# Designing a minibinder for a NIPSNAP domain-containing protein

The target is a NIPSNAP domain-containing protein from a Gemmatimonadota bacterium: MMFRIRRYQVVPSKTEAFNDFFLTRLFPVQKRYGARLVGRFQTDDGLQIMAVWVYRSFDHYREVQSLVAEDADSIAAQEYRRQELDPLFTETDESFMTSTVPMALTELSHLEA

The starting design is a 93-residue minibinder: MVIEEKKYEYNLSENTTGRIRIFRVKVGKDKYVKVAVISVEEKEESGKKKKFEAIFDFEENSEKLKKLIEYLDKVESISYDELKELMAAMAAQ

Predicted starting complex, target first:
């Protein structure tokens, strides 16, 4: 099981637009092809966003992203973003992680912060 | 297509409001999934507002979301930081 962490430095005043774009355009296509969203969070000022996704493996992640890239809704969403919304963020990064605790995904909620 | 199906609103304390909004999101031709947007807002004494918001796949988090709703229905008060910590704990899998 592999986790993909995306982080964004959000352009001031664009947080609501980015959250709406995610919910209405990005998430539906990702979910369609099997990406599983653990959660997506913002800081109190909305200027940093983190999304956590989980995949069976890195190969599974690559398969999902290949299918998403060819999806007509995804292509239209990227065009819409570029023409109507950008810039949404100034920086983004991505990390791939595996759990250091051997447990089922559904049991991770028992780990207290 | 995204349709808001349900909204829960909680007066967590005098100046703190929590919301859970459940959306039905079309992901394929006859396929919909539920997504939860959970937020907490606090109006500070300065008049400044702060807001923490998170988006969860309801299917992936349904048990935890049900427990959170049950807890918020029964709690007398909870602070901004306490709810924020609960929302962060939902992502700790």
């Amino acid at each position: 099981m592999m986790f993909r962490i995306r982080r964004y430095q959000v352009v001031p005043s664009k947080t609501e637009a980015f959250n709406d774009f995610f919910l209405t355009r990005l998430f539906p296509v990702q979910k369609r092809y099997g990406a599983r969203l653990v959660g997506r969070f913002q800081t109190d000022d909305g200027l940093q966003i983190m999304a956590v996704w989980v995949y069976r493996s890195f190969d599974h992640y690559r398969e999902v992203q290949s299918l998403v890239a060819e999806d007509a809704d995804s292509i239209a969403a990227q065009e819409y973003r570029r023409q109507e919304l950008d810039p949404l963020f100034t920086e983004t990064d991505e990390s791939f992680m595996t759990s250091t605790v051997p447990m089922a995904l559904t049991e991770l909620s028992h780990l207290e912060a | 297509m995204v349709i808001e199906e349900k909204k829960y609103e909680y007066n967590l304390s005098e100046n703190t409001t929590g919301r859970i909004r459940i959306f039905r999101v079309k992901v394929g031709k006859d396929k919909y999934v539920k997504v939860a947007v959970i937020s907490v807002e606090e109006k500070e004494e300065s008049g400044k507002k702060k807001k923490f918001e998170a988006i969860f796949d309801f299917e992936e988090n349904s048990e935890k979301l049900k427990k959170l709703i049950e807890y918020l229905d029964k709690v007398e008060s909870i602070s901004y930081d306490e709810l924020k910590e609960l929302m962060a704990a939902m992502a700790a899998q």

The site combines a target strand, running from Arg36 to Gln42, the loop residue Asp44 just beyond it, and a helical surface that includes Leu23, Phe27 and Lys31. The binder's fourth strand pairs with the target strand through backbone hydrogen bonds. Its first three strands cover the helical surface, while its two helices add charged and nonpolar contacts.

Everything said here about structures and binding comes from computational prediction, with nothing measured. Each trial modifies the reference, meaning the best design so far, which is initially the starting sequence.

Trial 1. What does Asp57Glu do in the binder's fourth strand, where aspartate lies against target Phe27 and Leu37 and forms a salt bridge with Lys31? Result: The variant ranks far lower than the reference, and the model cannot place it reliably. Since the charge is unchanged, the extra methylene group probably fits poorly.

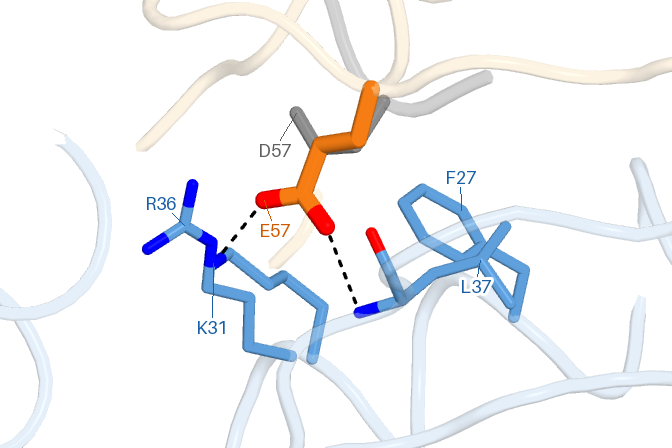
Asp57Glu near target Phe27, Lys31, Arg36 and Leu37, with the old side chain gray, the new one orange and target residues blue. The close-ups each come from a single predicted structure, whose polar contacts are dashed; a bond that most other predictions lack is treated as absent in the text.

Trial 2. How do Glu60Asp and Lys84Glu fare together? In the binder's first helix, Glu60 forms salt bridges with target Lys31 and Arg36; in its second, Lys84 pairs with target Asp44. Result: The predicted effect is strongly negative, with no dependable binding arrangement. Glu84 might repel Asp44, and the shorter Asp60 might miss its partners, but their effects cannot be separated.

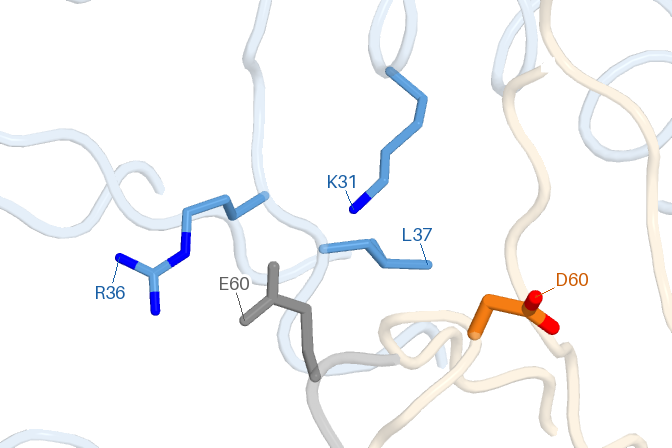
Glu60Asp, overlaid on the reference pose, with target Lys31, Arg36 and Leu37.

Trial 3. What if Asp57Gln puts a neutral amide in place of the binder aspartate paired with target Lys31? Result: By the model, this design is far less likely to bind, and its placement is uncertain. Glutamine and glutamate are both longer than aspartate, suggesting that this position needs a short side chain.

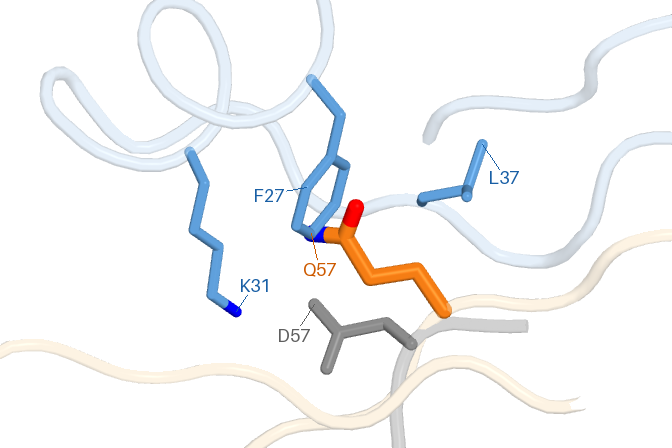
Asp57Gln, overlaid on the reference pose, with target Phe27, Lys31 and Leu37.

Trial 4. What follows from Phe52Arg with Met87Leu? Binder Phe52, in the fourth strand, rests against target Phe41 and Gln42, while Met87 in the second helix grazes Phe41. Result: The pair is expected to hurt greatly. Arg52 forms a salt bridge with target Asp44, which also gains a backbone hydrogen bond to binder Lys51, but Leu87 makes no consistent contact. These polar gains may not repay the lost packing on Phe41.

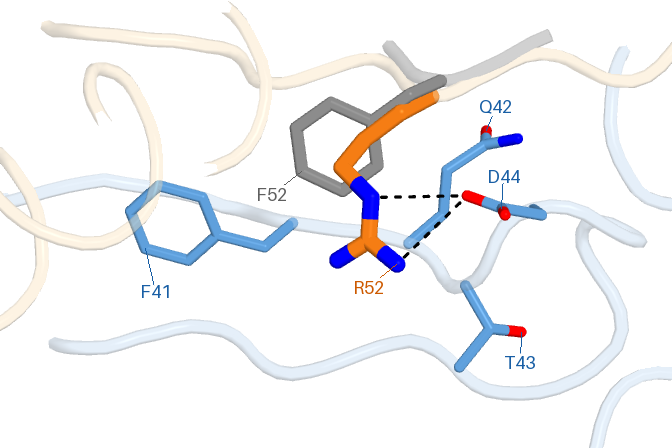
Phe52Arg beside target Phe41, Gln42, Thr43 and Asp44.

Trial 5. How does the binder respond to Ile55Val and Met87Gly? Its fourth-strand Ile55 touches target Phe22 and pairs backbones with Arg40, while Met87 only brushes target Phe41. Result: The design ranks far lower and has no convincing docked position. Valine may leave a gap, glycine may destabilize the helix, or both.

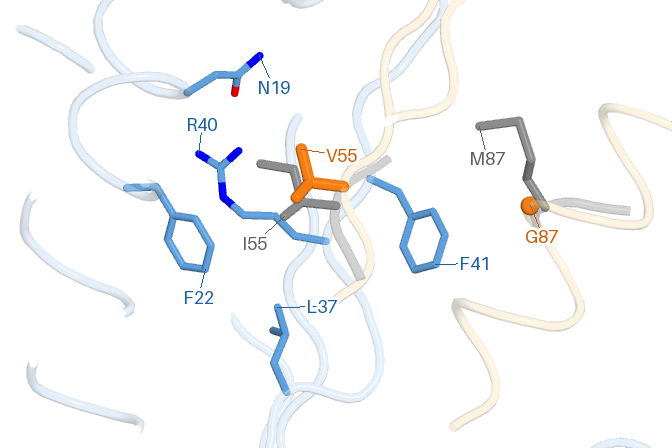
Ile55Val and Met87Gly, overlaid on the reference pose, with target Asn19, Phe22, Leu37, Arg40 and Phe41.

Trial 6. What comes of combining Val27Ile and Tyr80Leu? Binder Val27, in the second strand, touches target Pro28 and Lys31, and its backbone hydrogen-bonds to Arg32. Binder Tyr80, in the second helix, hydrogen-bonds to target Asp44. Result: The predicted effect is negative. Ile27 adds packing against Arg32, but Leu80 has no lasting target contact and binder Phe52 loses target Gln42. Removing the tyrosine is a plausible, unproven cause.

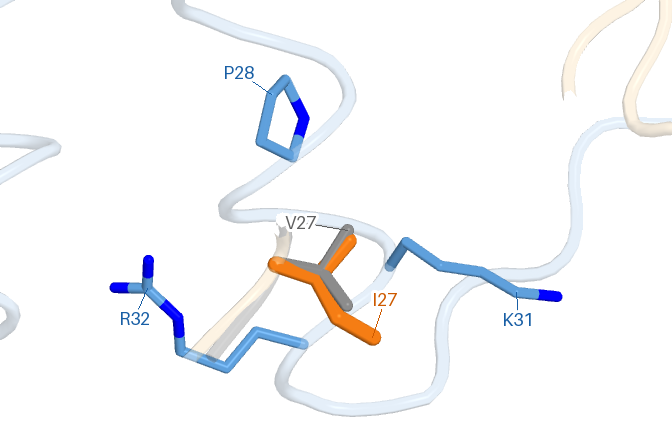
Val27Ile with target Pro28, Lys31 and Arg32.

Trial 7. What happens with Glu60Ser alone, where the binder's glutamate pairs with target Lys31 and Arg36 and also lies along that arginine? Result: It ranks lower. Serine hydrogen-bonds to Arg36 but gives up the salt bridges and the packing, and either loss could matter.

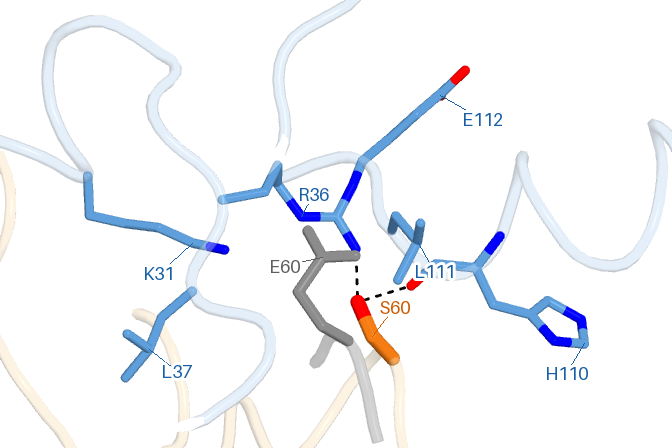
Glu60Ser with target Lys31, Arg36, Leu37 and His110.

Trial 8. How about Glu60Leu, replacing the same salt-bridging glutamate, together with Gln93Asn at the binder's tail, which skims target Val38? Result: The ranking is essentially unchanged. Leu60 lies against target Arg36 and Asn93 meets target Met103. Binder Val27 adds packing on target Arg32, while binder Asn61 loses its hydrogen bond to the Val38 backbone. Packing at position 60 may stand in for charge, although the tail could also compensate.

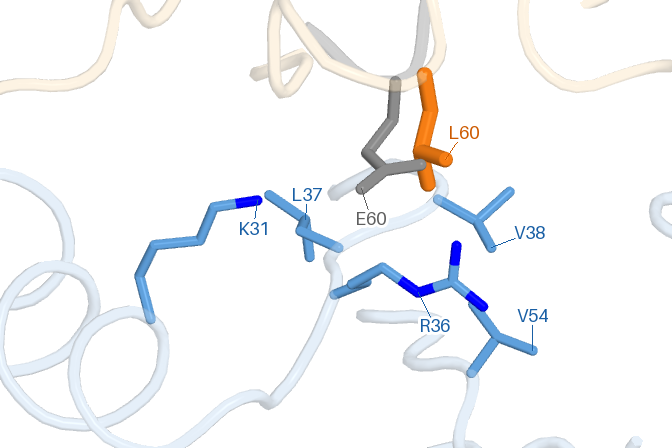
Glu60Leu with target Lys31, Arg36, Leu37, Val38 and Val54.

Trial 9. What do Glu53Asp and Glu60Tyr do together? Binder Glu53, in the fourth strand, hydrogen-bonds to target Asn19 and pairs backbones with Gln42; Glu60 engages target Lys31 and Arg36. Result: By the model, binding is about as likely as before, so the reference stays. Asp53 still touches Gln42 but loses those hydrogen bonds, while Tyr60 spreads across target Arg36, Val38 and Val54. Gains and losses may cancel.

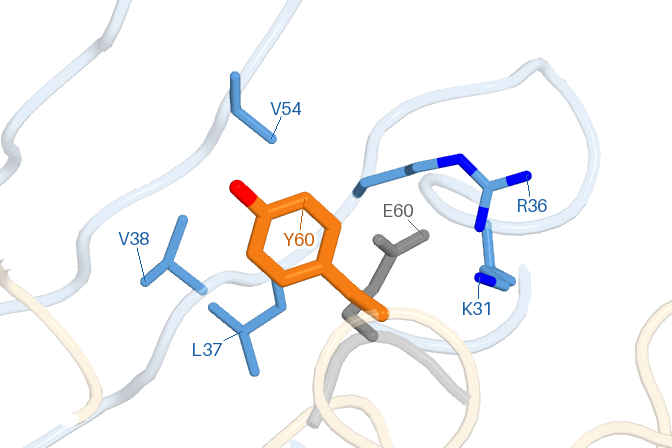
Glu60Tyr with target Lys31, Arg36, Leu37, Val38 and Val54.

Trial 10. Where does Lys51Tyr with Glu60Gln lead? Binder Lys51, in the fourth strand, lightly touches target Gln42, Thr43 and Asp44, and Glu60 pairs with target Lys31 and Arg36. Result: The combination is expected to hurt badly, and no trustworthy complex emerges. Other designs tolerate large neutral residues at position 60, which casts suspicion on Tyr51 without clearing Gln60.

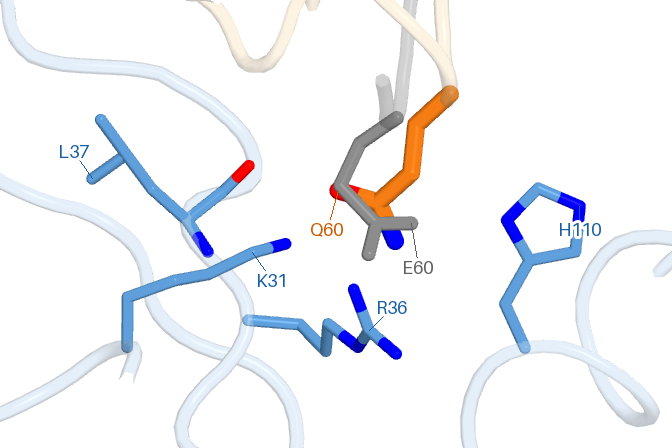
Glu60Gln with target Lys31, Arg36, Leu37 and His110.

Trial 11. What is the effect of Phe52Gln, which replaces the binder ring lying on target Phe41 and Gln42? Result: The variant is less likely to bind, by the model. Gln52 hydrogen-bonds to target Asp44 and the Gln42 backbone but leaves Phe41. As with arginine, polar contacts seem a poor exchange for aromatic packing.

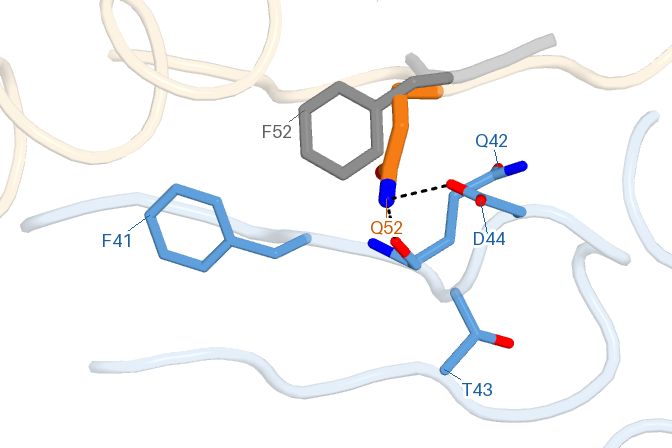
Phe52Gln beside target Phe41, Gln42, Thr43 and Asp44.

Trial 12. What does Gln93Glu do at the binder's last residue, which has only a glancing contact with target Val38? Result: The predicted effect is large and negative. Glu93 grazes target Met103 and Ala104, binder Glu60 stops packing against target Arg36, and binder Asn61 loses its bond to Val38. These modest shifts do not readily explain so large a drop.

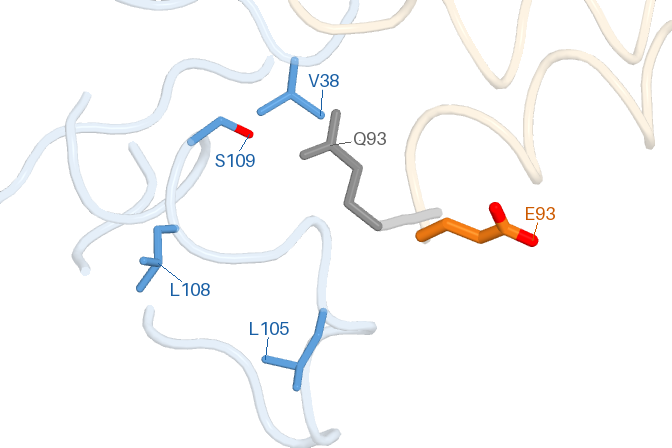
Gln93Glu with target Val38, Leu105, Leu108 and Ser109.

Trial 13. How do Val2Met and Lys51Arg perform? Binder Val2, in the first strand, sits against target Leu23 and Thr24, while Lys51 skims target Gln42 through Asp44. Result: The design ranks far lower, and the model finds no reliable way to dock it. Either larger side chain might crowd its surroundings, but the cause is unresolved.

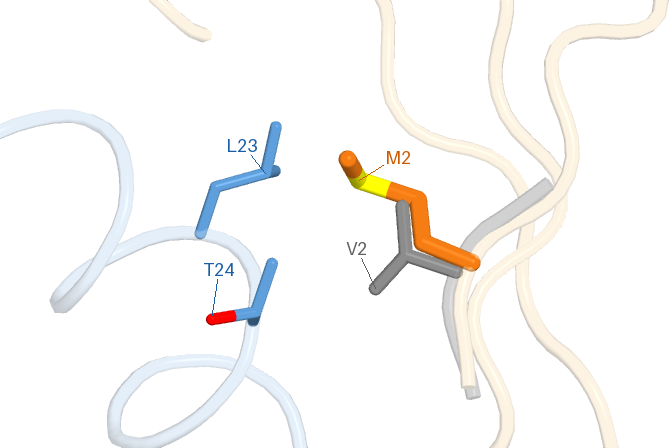
Val2Met beside target Leu23 and Thr24.

Trial 14. What if Glu59Arg reverses a charge in the binder's first helix that pairs with target Lys31? Result: This is expected to hurt substantially. Arg59 finds no stable partner, binder Asp57 loses target Leu37, and binder Asn61 loses its bond to target Val38. Repulsion from Lys31 is a likely contributor.

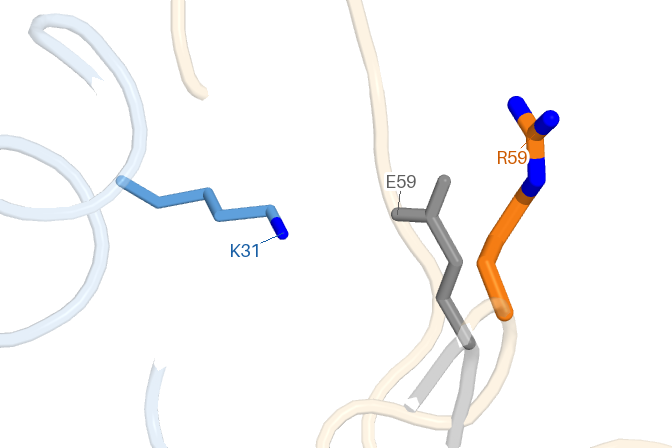
Glu59Arg with target Lys31.

Trial 15. What do Phe23Asn and Glu53Gln produce? Binder Phe23, in the second strand, covers target Leu23, and Glu53 bonds to target Asn19 and Gln42. Result: By the model, binding is much less likely, with no well-defined complex. Losing a hydrophobic ring could weaken the interface or the binder's fold, though Gln53 may contribute too.

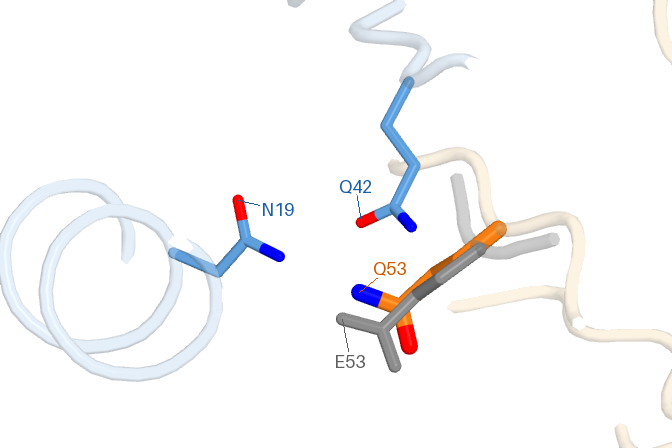
Glu53Gln with target Asn19 and Gln42.

Trial 16. How does Val27Ile fare with Glu53Val? Binder Val27 rests on target Pro28 and Lys31, while Glu53 bonds to target Asn19 and Gln42. Result: The design ranks higher and becomes the reference, carrying both substitutions forward. Ile27 again adds packing on target Arg32. Val53 gives up Asn19 but keeps the backbone pairing with Gln42, and binder Asp57 and Asn61 lose contacts with target Leu37 and Val38, respectively. The added packing and valine's preference for strands could both help, but neither is tested alone.

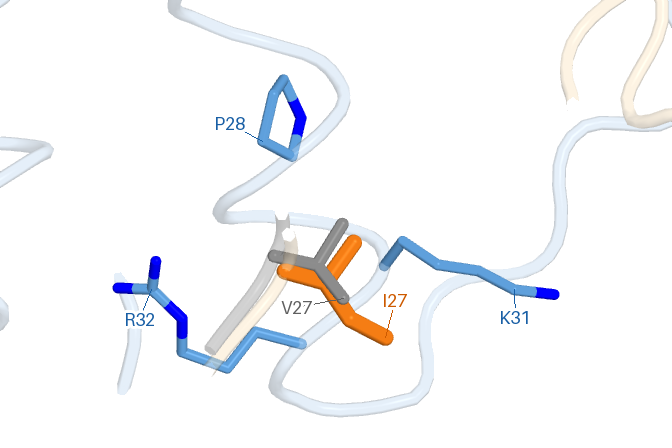
Val27Ile beside target Pro28, Lys31 and Arg32.

Trial 17. What happens when Lys84Asn replaces the binder lysine paired with target Asp44? Result: Against the new reference, the predicted effect is negative. Asn84 makes no persistent contact, binder Tyr80 loses its hydrogen bond to Asp44, and binder Phe52 leaves target Phe41 and Gln42, although contacts with target Leu37 and Val38 return. The salt bridge may secure this end of the interface.

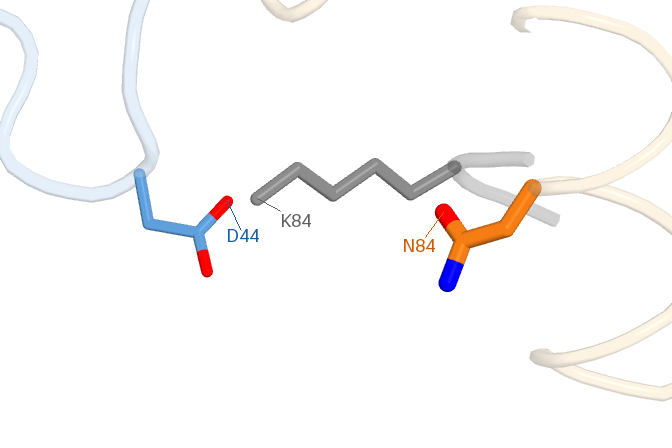
Lys84Asn with target Asp44.

Trial 18. What does Ala88Leu do in the binder's second helix, where alanine scarcely reaches target Phe41? Result: The substitution is expected to help and is kept. Leu88 packs against Phe41, probably filling space that alanine leaves open. The design ranks higher even though binder Glu59 loses its salt bridge to target Lys31.

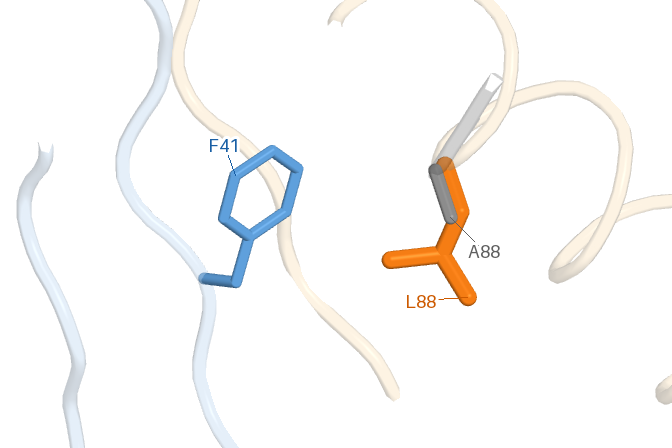
Ala88Leu with target Phe41.

The best design carries Val27Ile, Glu53Val and Ala88Leu, ranks far higher than the start, and has a confidently predicted interface: MVIEEKKYEYNLSENTTGRIRIFRVKIGKDKYVKVAVISVEEKEESGKKKKFVAIFDFEENSEKLKKLIEYLDKVESISYDELKELMLAMAAQ

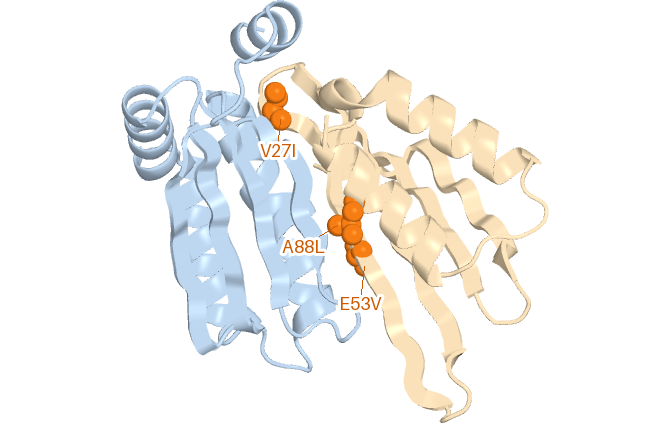
The final complex, with the target pale blue, the binder pale orange and the substituted side chains as orange spheres.

The predictions favor a binder whose fourth strand pairs with the target backbone at Arg40, Gln42 and Asp44, flanked by hydrophobic packing. Binder Phe52, Ala54, Phe56, Leu88 and Ala91 surround target Phe41, with an aromatic ring preferred at 52 and leucine over alanine at 88. Nonpolar binder residues, including Val2, Phe23, Ile27, Val35 and Ile55, cover the helical surface, with Ile27 and Val53 supported only as a pair.

Among the binder's charges, the model favors a short aspartate at 57 for target Lys31 and a lysine at 84 for target Asp44, accompanied by Tyr80. Binder position 60 appears more flexible, accepting glutamate or, in the combinations tried, leucine or tyrosine against target Arg36. The predictions argue against longer side chains at binder position 57, polar replacements at 52, arginine at 59, serine at 60, loss of the positive charge at 84, and glutamate at 93.